# Mutational analysis of a nanobody against a DUF2203 family protein

The target was a bacterial DUF2203 family protein.

Target sequence: MGKKYFTVDEVNELIPQLDHHFRKMLLHKKEMSKTTVRLRKLGVEPQLLEAAPPSGAPNVQELHRQLQNHYFSFKQNLLAIERTGGEIKDLELGRVDFPSLEDGREGRLTWQLGVTEAAYRHPLSEEGQSLPFEKAKIRRVG

Starting nanobody, numbered sequentially along the chain: DVQLQESGGGLVQAGGSLRLSCAASGSILLFFTLGWWRQAPGKEREFVARINLLGETTLADSVKGRFTISIDSAENTLALQMNRLKPEDTAVYYCFARSGREYWGQGTQVTVSS

Co-folded model of the target and the binder:
């Protein structure tokens, strides 16, 4: 008795939030990648999430601080999306699915990054898993 | 709290393959590092493989070229594909996730017979 099913209108109302948080996630993920490259160019393997701050020159310490900050921001934006009830299904293409019902049967309403007005409905696989976006039949609902 | 559950272990002949999966109760994307460790009887737990949020992988020298680690975000699972298995790969395999704290699964037995 705890599962919420979403309507098209409910998902569409969330799109501005989804778009904002997903873009922030990708921004911070990109910044994490850049920061790890910079550390490796200095001969340092990145040490995210160590109990104590990594030792080293001030520029190495600053890069680790930046890495930790970007990771924290990535995580906060991911959690914000999940608090809407959405499930992130593709981090690279930017896909978020919501549980839905059509004719009493479970399905998914999908938002994809860059789409501003409509969620797409697609069926679950035979194993109850969402199909990849590129393989699902896509029907605009607005 | 986070719960990790391994599956896919079992008995296999040397030269064979197994695929381990680790399911998480929350999003595995919340963890910067995910991975696999193993423990043979009477030995300390040893590192096998890890993958980070950025897709970067590290494997122990003893398994390089034979094992592959991957994340399936759509399935919310971590996988370990183990090929060309050897008797020395026999162990309990543990899934782990890390983001400050470390979380561990209960382990799955992999047994490789000669």
């Amino acid at each position: 008795m705890g599962k919420k099913y979403f309507t098209v209108d409910e998902v569409n109302e969330l799109i501005p939030q989804l778009d904002h948080h997903f873009r922030k996630m990708l921004l911070h993920k990109k910044e994490m990648s850049k920061t790890t490259v910079r550390l490796r160019k200095l001969g340092v393997e990145p040490q995210l999430l160590e109990a104590a701050p990594p030792s080293g020159a001030p520029n190495v310490q600053e890069l680790h601080r930046q890495l930790q900050n970007h990771y924290f921001s990535f995580k906060q934006n991911l959690l914000a999306i999940e608090r809407t009830g959405g499930e992130i299904k593709d981090l690279e293409l930017g896909r978020v699915d919501f549980p839905s019902l059509e004719d009493g049967r479970e399905g998914r309403l999908t938002w994809q990054l860059g789409v501003t007005e409509a969620a797409y409905r697609h069926p679950l696989s035979e194993e109850g898993q969402s199909l990849p976006f590129e393989k699902a039949k896509i029907r605009r609902v607005g | 709290d986070v719960q990790l559950q391994e599956s896919g272990g079992g008995l296999v002949q040397a030269g064979g393959s197994l695929r381990l999966s680790c399911a998480a109760s929350g999003s595995i994307l919340l963890f910067f590092t995910l991975g696999w460790w193993r423990q043979a009887p009477g030995k300390e737990r040893e590192f096998v493989a890890r993958i980070n949020l950025l897709g970067e992988t590290t494997l122990a020298d003893s398994v390089k070229g034979r094992f592959t680690i991957s994340i399936d975000s759509a399935e919310n699972t971590l996988a370990l594909q183990m090929n060309r298995l050897k008797p020395e790969d026999t162990a309990v395999y543990y899934c782990f996730a890390r983001s400050g704290r470390e979380y561990w699964g209960q382990g799955t037995q992999v047994t490789v017979s000669s």

All structures and binding effects were predicted by computation, and none was measured experimentally.

## 1. Gly100Glu

The CDR3 mutation Gly100Glu had a large positive predicted effect. Glycine had only grazed target Leu49, whereas glutamate packed against target Phe72 and formed a salt bridge with Lys75. Its methylene groups probably suited the aromatic ring while carrying a negative charge to the lysine. Binder Leu29 and Leu54 also gained contacts with target Leu91 and Ser33, respectively. This mutant became the parent sequence.

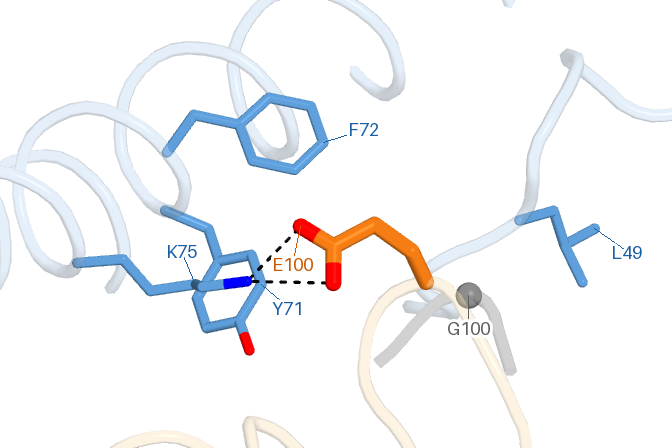
Gly100Glu is shown with the old residue in gray, the new in orange, and target Leu49, Tyr71, Phe72 and Lys75 in blue. Here and below, any dashes link polar atoms that lie close in one sampled model; the description keeps to bonds found in a majority of the models.

## 2. Leu30Ile, Arg50Ser and Ser99Gly

Combining Leu30Ile (CDR1), Arg50Ser (CDR2) and Ser99Gly (CDR3) was roughly neutral, and the parent sequence was retained. Ile30 preserved the backbone hydrogen bond to target Tyr71 and the packing against Leu78 and Leu79, adding Lys75. Ser50 gave up a marginal contact with target Glu45, and position 99 still only brushed target Tyr71.

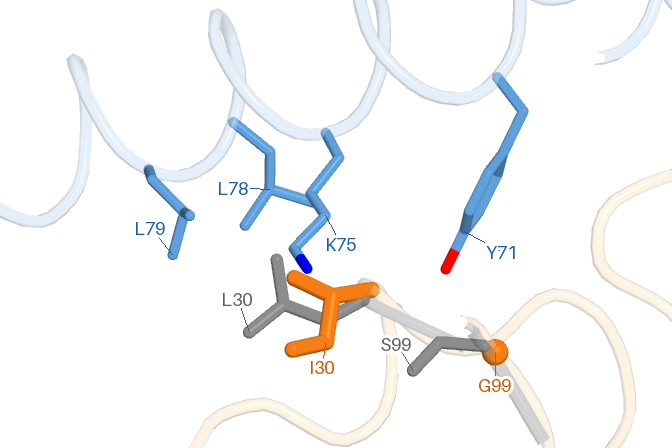
Leu30Ile and Ser99Gly are shown with target Tyr71, Lys75, Leu78 and Leu79.

## 3. Ser27Asp, Glu56Arg and Ser99Lys

The mutant carrying Ser27Asp (CDR1), Glu56Arg (CDR2) and Ser99Lys was far inferior by the score and was discarded. It could not be placed reliably on the target. Previously, Ser27 had hydrogen-bonded to target Glu82, and Glu56 had paired with target Arg40. Both replacements would bring like charges together, a plausible cause, although no mutation was isolated.

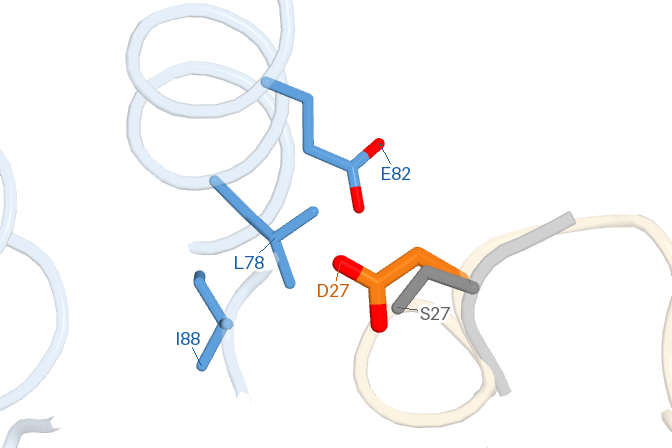
Ser27Asp is overlaid on the parent pose beside target Leu78, Glu82 and Ile88.

## 4. Phe31Trp, Leu54Met and Glu100Trp

The predicted effect of Phe31Trp (CDR1), Leu54Met (CDR2) and Glu100Trp was negative, so none was kept. Trp100 spread across target Leu49, Glu50, Tyr71 and Phe72 but could not form the salt bridge to Lys75. Met54 retained target Met32, Ser33 and Thr36 while losing Lys29, and position 31 remained peripheral. Broader packing apparently failed to offset these losses.

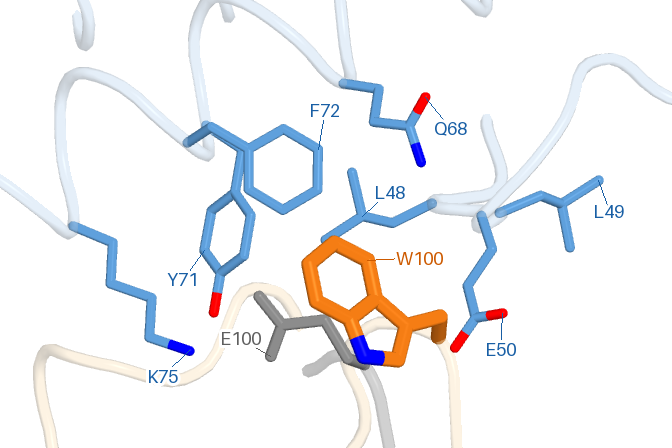
Glu100Trp is shown among target residues including Leu49, Glu50, Tyr71, Phe72 and Lys75.

## 5. Arg50Leu

Arg50Leu was about equivalent to the parent sequence by the score and was not adopted. Arginine had made only glancing contact with target Glu45, and leucine found no consistent partner. As in mutant 2, the positive charge here appeared dispensable.

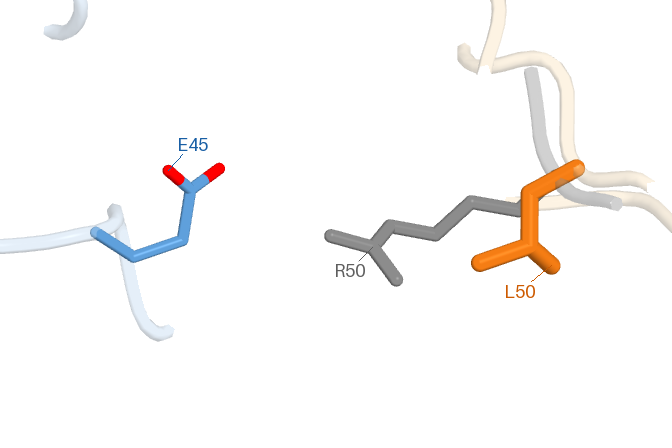
Arg50Leu is shown with target Glu45.

## 6. Leu30Val and Phe31Arg

Together, Leu30Val and Phe31Arg had a large negative predicted effect and were rejected. The nanobody shifted, with Arg31 meeting target Leu78 and forming a salt bridge to Glu82. Position 30 left target Tyr71, Leu78 and Leu79 for Ile88 and Leu91, which binder Leu29 no longer contacted. Binder Phe32 also lost target Met32. The new ion pair seemed a poor exchange for the original seating of CDR1.

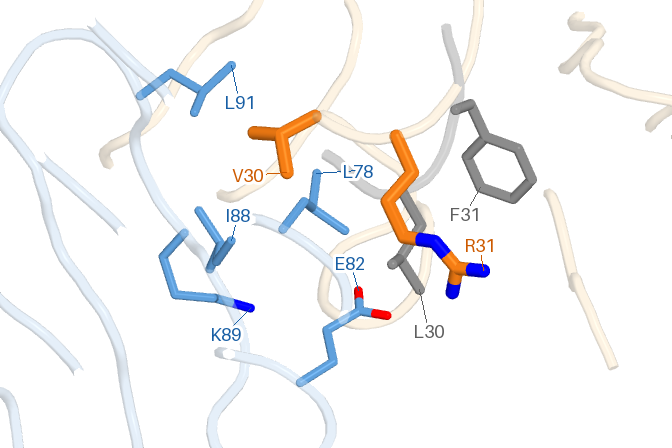
Leu30Val and Phe31Arg are shown near target Leu78, Glu82, Ile88 and Leu91, with the old binder overlaid on the new pose.

## 7. Ser27Met

Ser27Met alone was far inferior by the score, leaving the parent sequence unchanged. No dependable model of the complex emerged. Methionine lacks the hydroxyl with which serine can hydrogen-bond to target Glu82, and its longer side chain may have been difficult to accommodate.

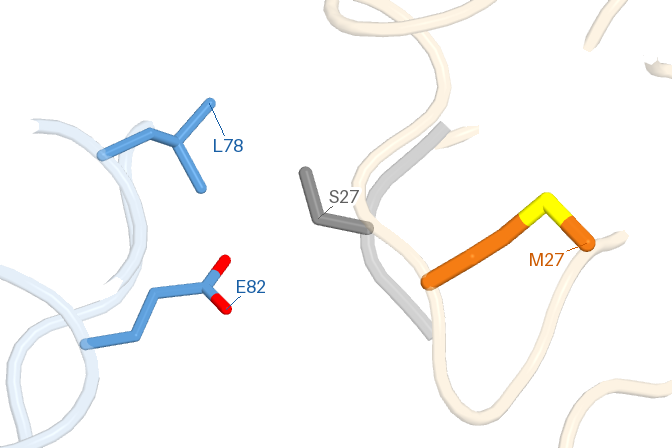
Ser27Met is superimposed on the parent pose near target Leu78 and Glu82.

## 8. Phe32Arg

For the CDR1 mutation Phe32Arg, the predicted effect was negative, and it was dropped. Phenylalanine had rested against target Met32, Leu48 and Tyr71. Arginine instead paired with target Glu82 in a different binding pose, suggesting that the original hydrophobic patch was unsuited to a charged group.

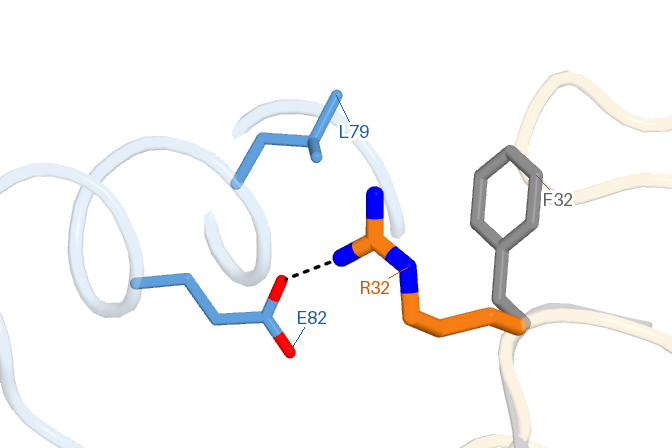
Phe32Arg is shown with target Leu79 and Glu82, with the old binder superimposed on the new pose.

## 9. Leu29Phe and Phe32Ile

With Leu29Phe and Phe32Ile in CDR1, the mutant was superior by the score and became the parent sequence. Phe29 presented a larger hydrophobic surface to the same target residues, Ile88 and Leu91. Ile32 kept target Leu48 and Tyr71 and exchanged Met32 for Leu49.

Elsewhere, binder Asn52 reached target Leu48, binder Arg98 hydrogen-bonded to that residue's backbone, and binder Leu53 met target Met32. These gains may have outweighed the loss of binder Ser27's hydrogen bond to target Glu82 and binder Leu54's contact with target Ser33. Neither mutation could be credited separately.

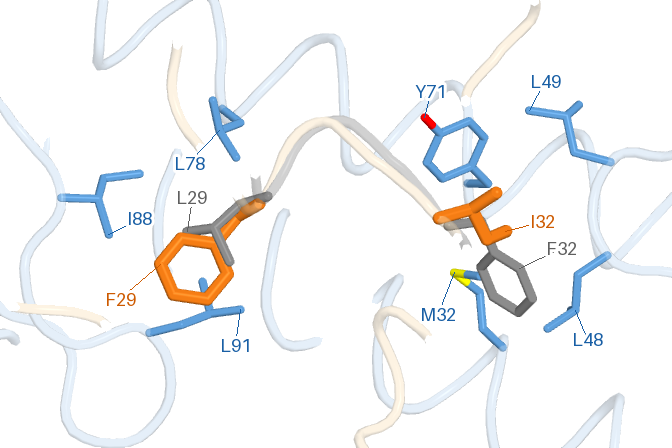
Phe32Ile and Leu29Phe are shown with target Met32, Leu48, Leu49, Tyr71, Ile88 and Leu91.

## 10. Arg98Leu and Glu100Asn

The CDR3 pair Arg98Leu and Glu100Asn had a strongly negative predicted effect and was discarded. Leu98 lay against target Leu49 but could not reproduce arginine's hydrogen bonds to the backbone of Leu48 and Leu49. Asn100 lost the salt bridge to target Lys75 and had no stable contact. The loop probably depended on these polar attachments.

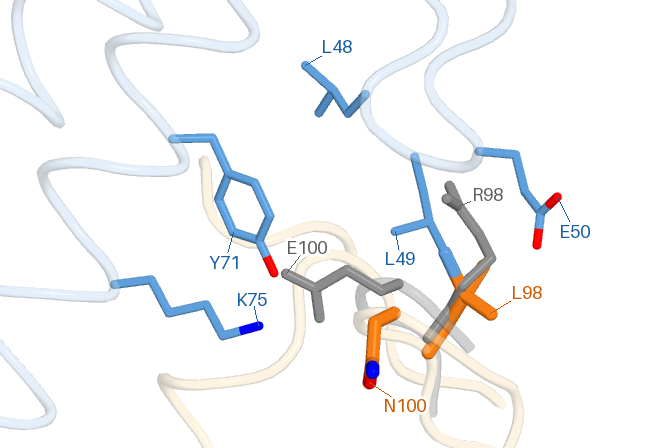
Arg98Leu and Glu100Asn appear beside target Leu48, Leu49, Glu50, Tyr71 and Lys75.

## 11. Thr33Ile

Thr33Ile, in CDR1, was essentially neutral and was not carried forward. Threonine had lacked a consistent partner, and isoleucine only skimmed target Leu48. Binder framework residue Ser73 gained a hydrogen bond to the backbone of target Lys89, while binder Arg98 lost its bond to target Leu49.

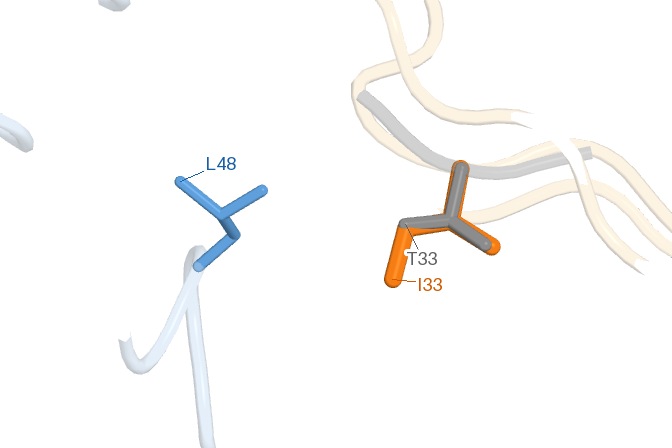
Thr33Ile is shown beside target Leu48.

## 12. Leu30Gln, Thr33Ile and Asn52Thr

Leu30Gln, Thr33Ile and the CDR2 mutation Asn52Thr had a positive predicted effect, and all three entered the parent sequence. Gln30 kept the backbone hydrogen bond to target Tyr71 but relinquished packing against Lys75, Leu78 and Leu79. Ile33 now rested on target Leu48, which Thr52 contacted as asparagine had.

Binder Ser27 gained packing with target Leu78, and binder Ile32 with target Met32. Binder Arg98 traded its hydrogen bond to target Leu49 for packing. Since Thr33Ile alone had been neutral, the benefit presumably required at least one of the other mutations.

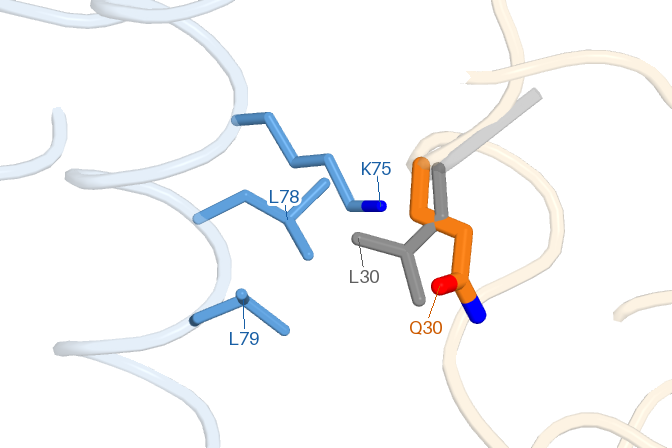
Leu30Gln is shown with target Lys75, Leu78 and Leu79.

## 13. Gln30Leu, Ile32Phe and Glu100Gly

Restoring starting residues through Gln30Leu, Ile32Phe and Glu100Gly gave a mutant far inferior by the score, which was rejected. Leu30 recovered its packing on the target helix, and Phe32 gained a backbone hydrogen bond to target Tyr71 while losing Leu49. Gly100 forfeited target Phe72 and Lys75, and binder Ser27 and Thr52 also lost contacts. Given mutant 1, removal of the glutamate probably contributed.

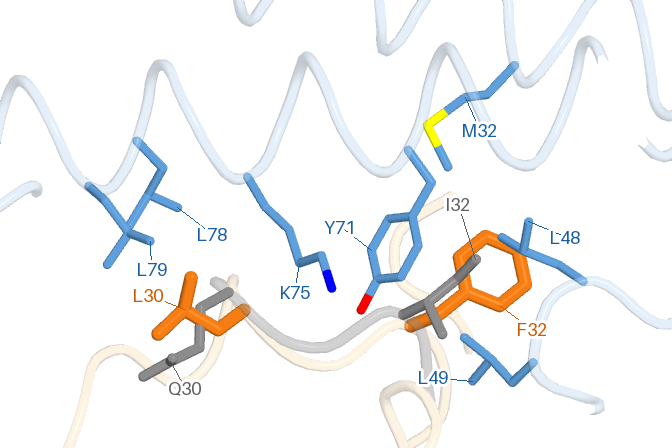
Ile32Phe and Gln30Leu appear with target Met32, Leu48, Leu49, Tyr71, Lys75, Leu78 and Leu79.

## 14. Gly26Ser and Arg98Val

The predicted effect of Gly26Ser (CDR1) with Arg98Val was negative, and the parent sequence stood. Val98 still touched target Leu49 but lost the hydrogen bond to the Leu48 backbone and the salt bridge to Glu50. Binder Ser27 and Glu100 lost packing with target Leu78 and Phe72, respectively. Position 26 surrendered only a faint contact with target Glu82, making the arginine the likelier, though unproven, explanation.

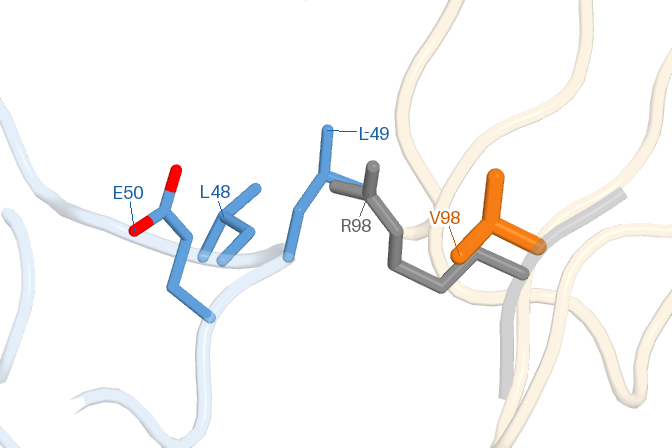
Arg98Val is shown with target Leu48, Leu49 and Glu50.

## 15. Ser27Tyr, Phe31Trp and Ser99Glu

Ser27Tyr, Phe31Trp and Ser99Glu produced a mutant far inferior by the score, and it was set aside. Its placement was too uncertain to assign contacts. Tyrosine may have crowded the site of Ser27 beside target Leu78 and Glu82, consistent with mutant 7. However, Ser99 had contacted target Tyr71 and hydrogen-bonded to Lys75, so its replacement could also have mattered, as could that of the peripheral Phe31.

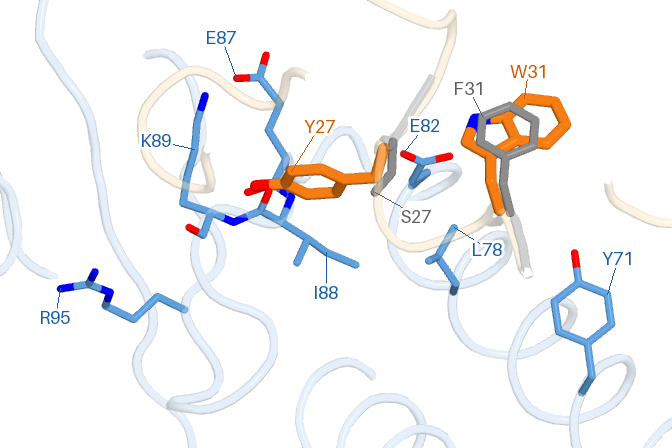
Ser27Tyr and Phe31Trp are overlaid on the parent pose near target Tyr71, Leu78, Glu82 and Ile88.

## 16. Ile33Met

Ile33Met left the score about unchanged, and isoleucine was retained. Both side chains lay against target Leu48, suggesting tolerance of different hydrophobic shapes. Binder Arg98 went from a salt bridge with target Glu50 to simple packing, so that ion pair appeared nonessential.

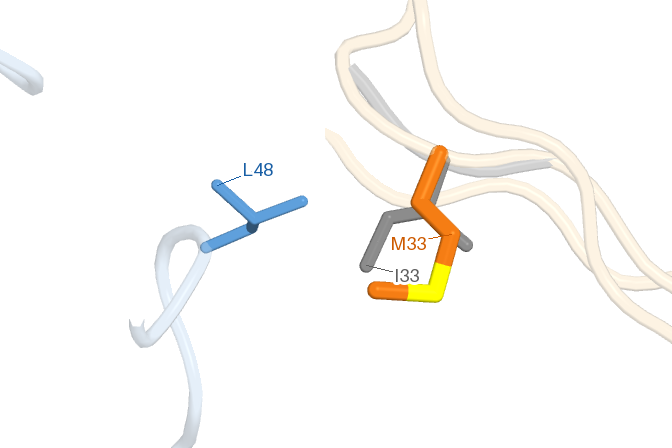
Ile33Met appears next to target Leu48.

## 17. Gln30Asn, Ile32Val and Leu53Val

Shortening side chains through Gln30Asn, Ile32Val and Leu53Val (CDR2) had a large negative predicted effect, and none was adopted. Asn30 hydrogen-bonded to target Glu82 in place of the backbone bond to Tyr71. Val32 lost target Met32, while Val53 lost target Met32 and Tyr71, keeping only Phe74. Binder Ser27 and Ile33 also lost contacts. The shorter residues probably filled the interface less completely.

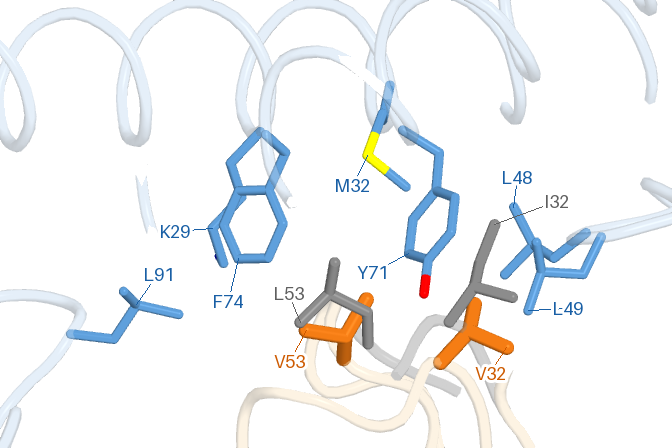
Ile32Val and Leu53Val are shown with target Met32, Leu48, Leu49, Tyr71 and Phe74.

## 18. Gln30Val and Ile33Arg

The mutant with Gln30Val and Ile33Arg was inferior by the score and was not kept. Val30 preserved the backbone bond to target Tyr71 and added packing against Lys75. Arg33 replaced packing on target Leu48 with hydrogen bonds to the Leu48 and Leu49 backbone and a salt bridge to Glu50. Meanwhile, binder Ile32 lost target Met32 and Leu49, and binder Ser27 lost target Leu78. The added polar contacts apparently did not compensate.

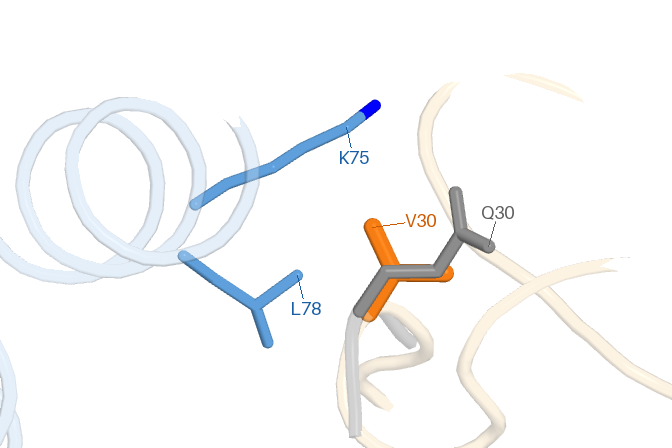
Gln30Val is shown with target Lys75 and Leu78.

## The final design and the preferences of the target

Mutant 12 was the best design overall and was far superior to the starting nanobody by the score, with a confidently predicted interface. It carried Leu29Phe, Leu30Gln, Phe32Ile, Thr33Ile, Asn52Thr and Gly100Glu.

Final sequence: DVQLQESGGGLVQAGGSLRLSCAASGSIFQFIILGWWRQAPGKEREFVARITLLGETTLADSVKGRFTISIDSAENTLALQMNRLKPEDTAVYYCFARSEREYWGQGTQVTVSS

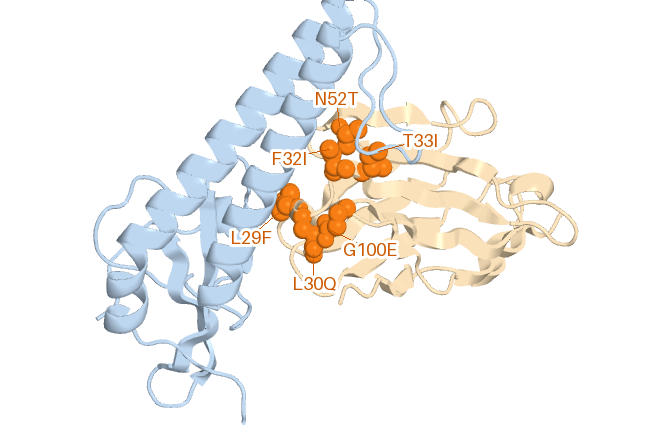
The final complex is shown with the target in pale blue, the binder in pale orange and the mutated side chains as orange spheres.

The predictions favored a hydrophobic center, with binder Ile32, Leu53 and Leu54 collectively covering target Met32, Leu48, Leu49, Tyr71 and Phe74. Binder Thr52 and either isoleucine or methionine at 33 adjoined target Leu48, while binder Phe29 covered target Ile88 and Leu91. Binder position 30 accepted leucine, isoleucine or glutamine in designs that preserved its backbone bond to target Tyr71.

Around this center, the predictions favored complementary polar groups. The clearest was binder Glu100 against target Lys75 and Phe72, whose benefit was seen in isolation. Combined mutations supported binder Arg98, hydrogen-bonded to the backbone of target Leu48. Binder Glu56 paired with target Arg40 despite lying near Glu45, and binder Ser73 and Ala74, which were never varied, bonded to target Lys89. Binder position 50 was permissive.

The predictions disfavored replacing the binder's small Ser27 with larger residues or placing arginine at 32. Combinations that introduced arginine at 31 or 33, removed the CDR3 charges, or shortened positions 30, 32 and 53 together also fared poorly. New salt bridges brought no predicted benefit when they came at the expense of the central hydrophobic packing.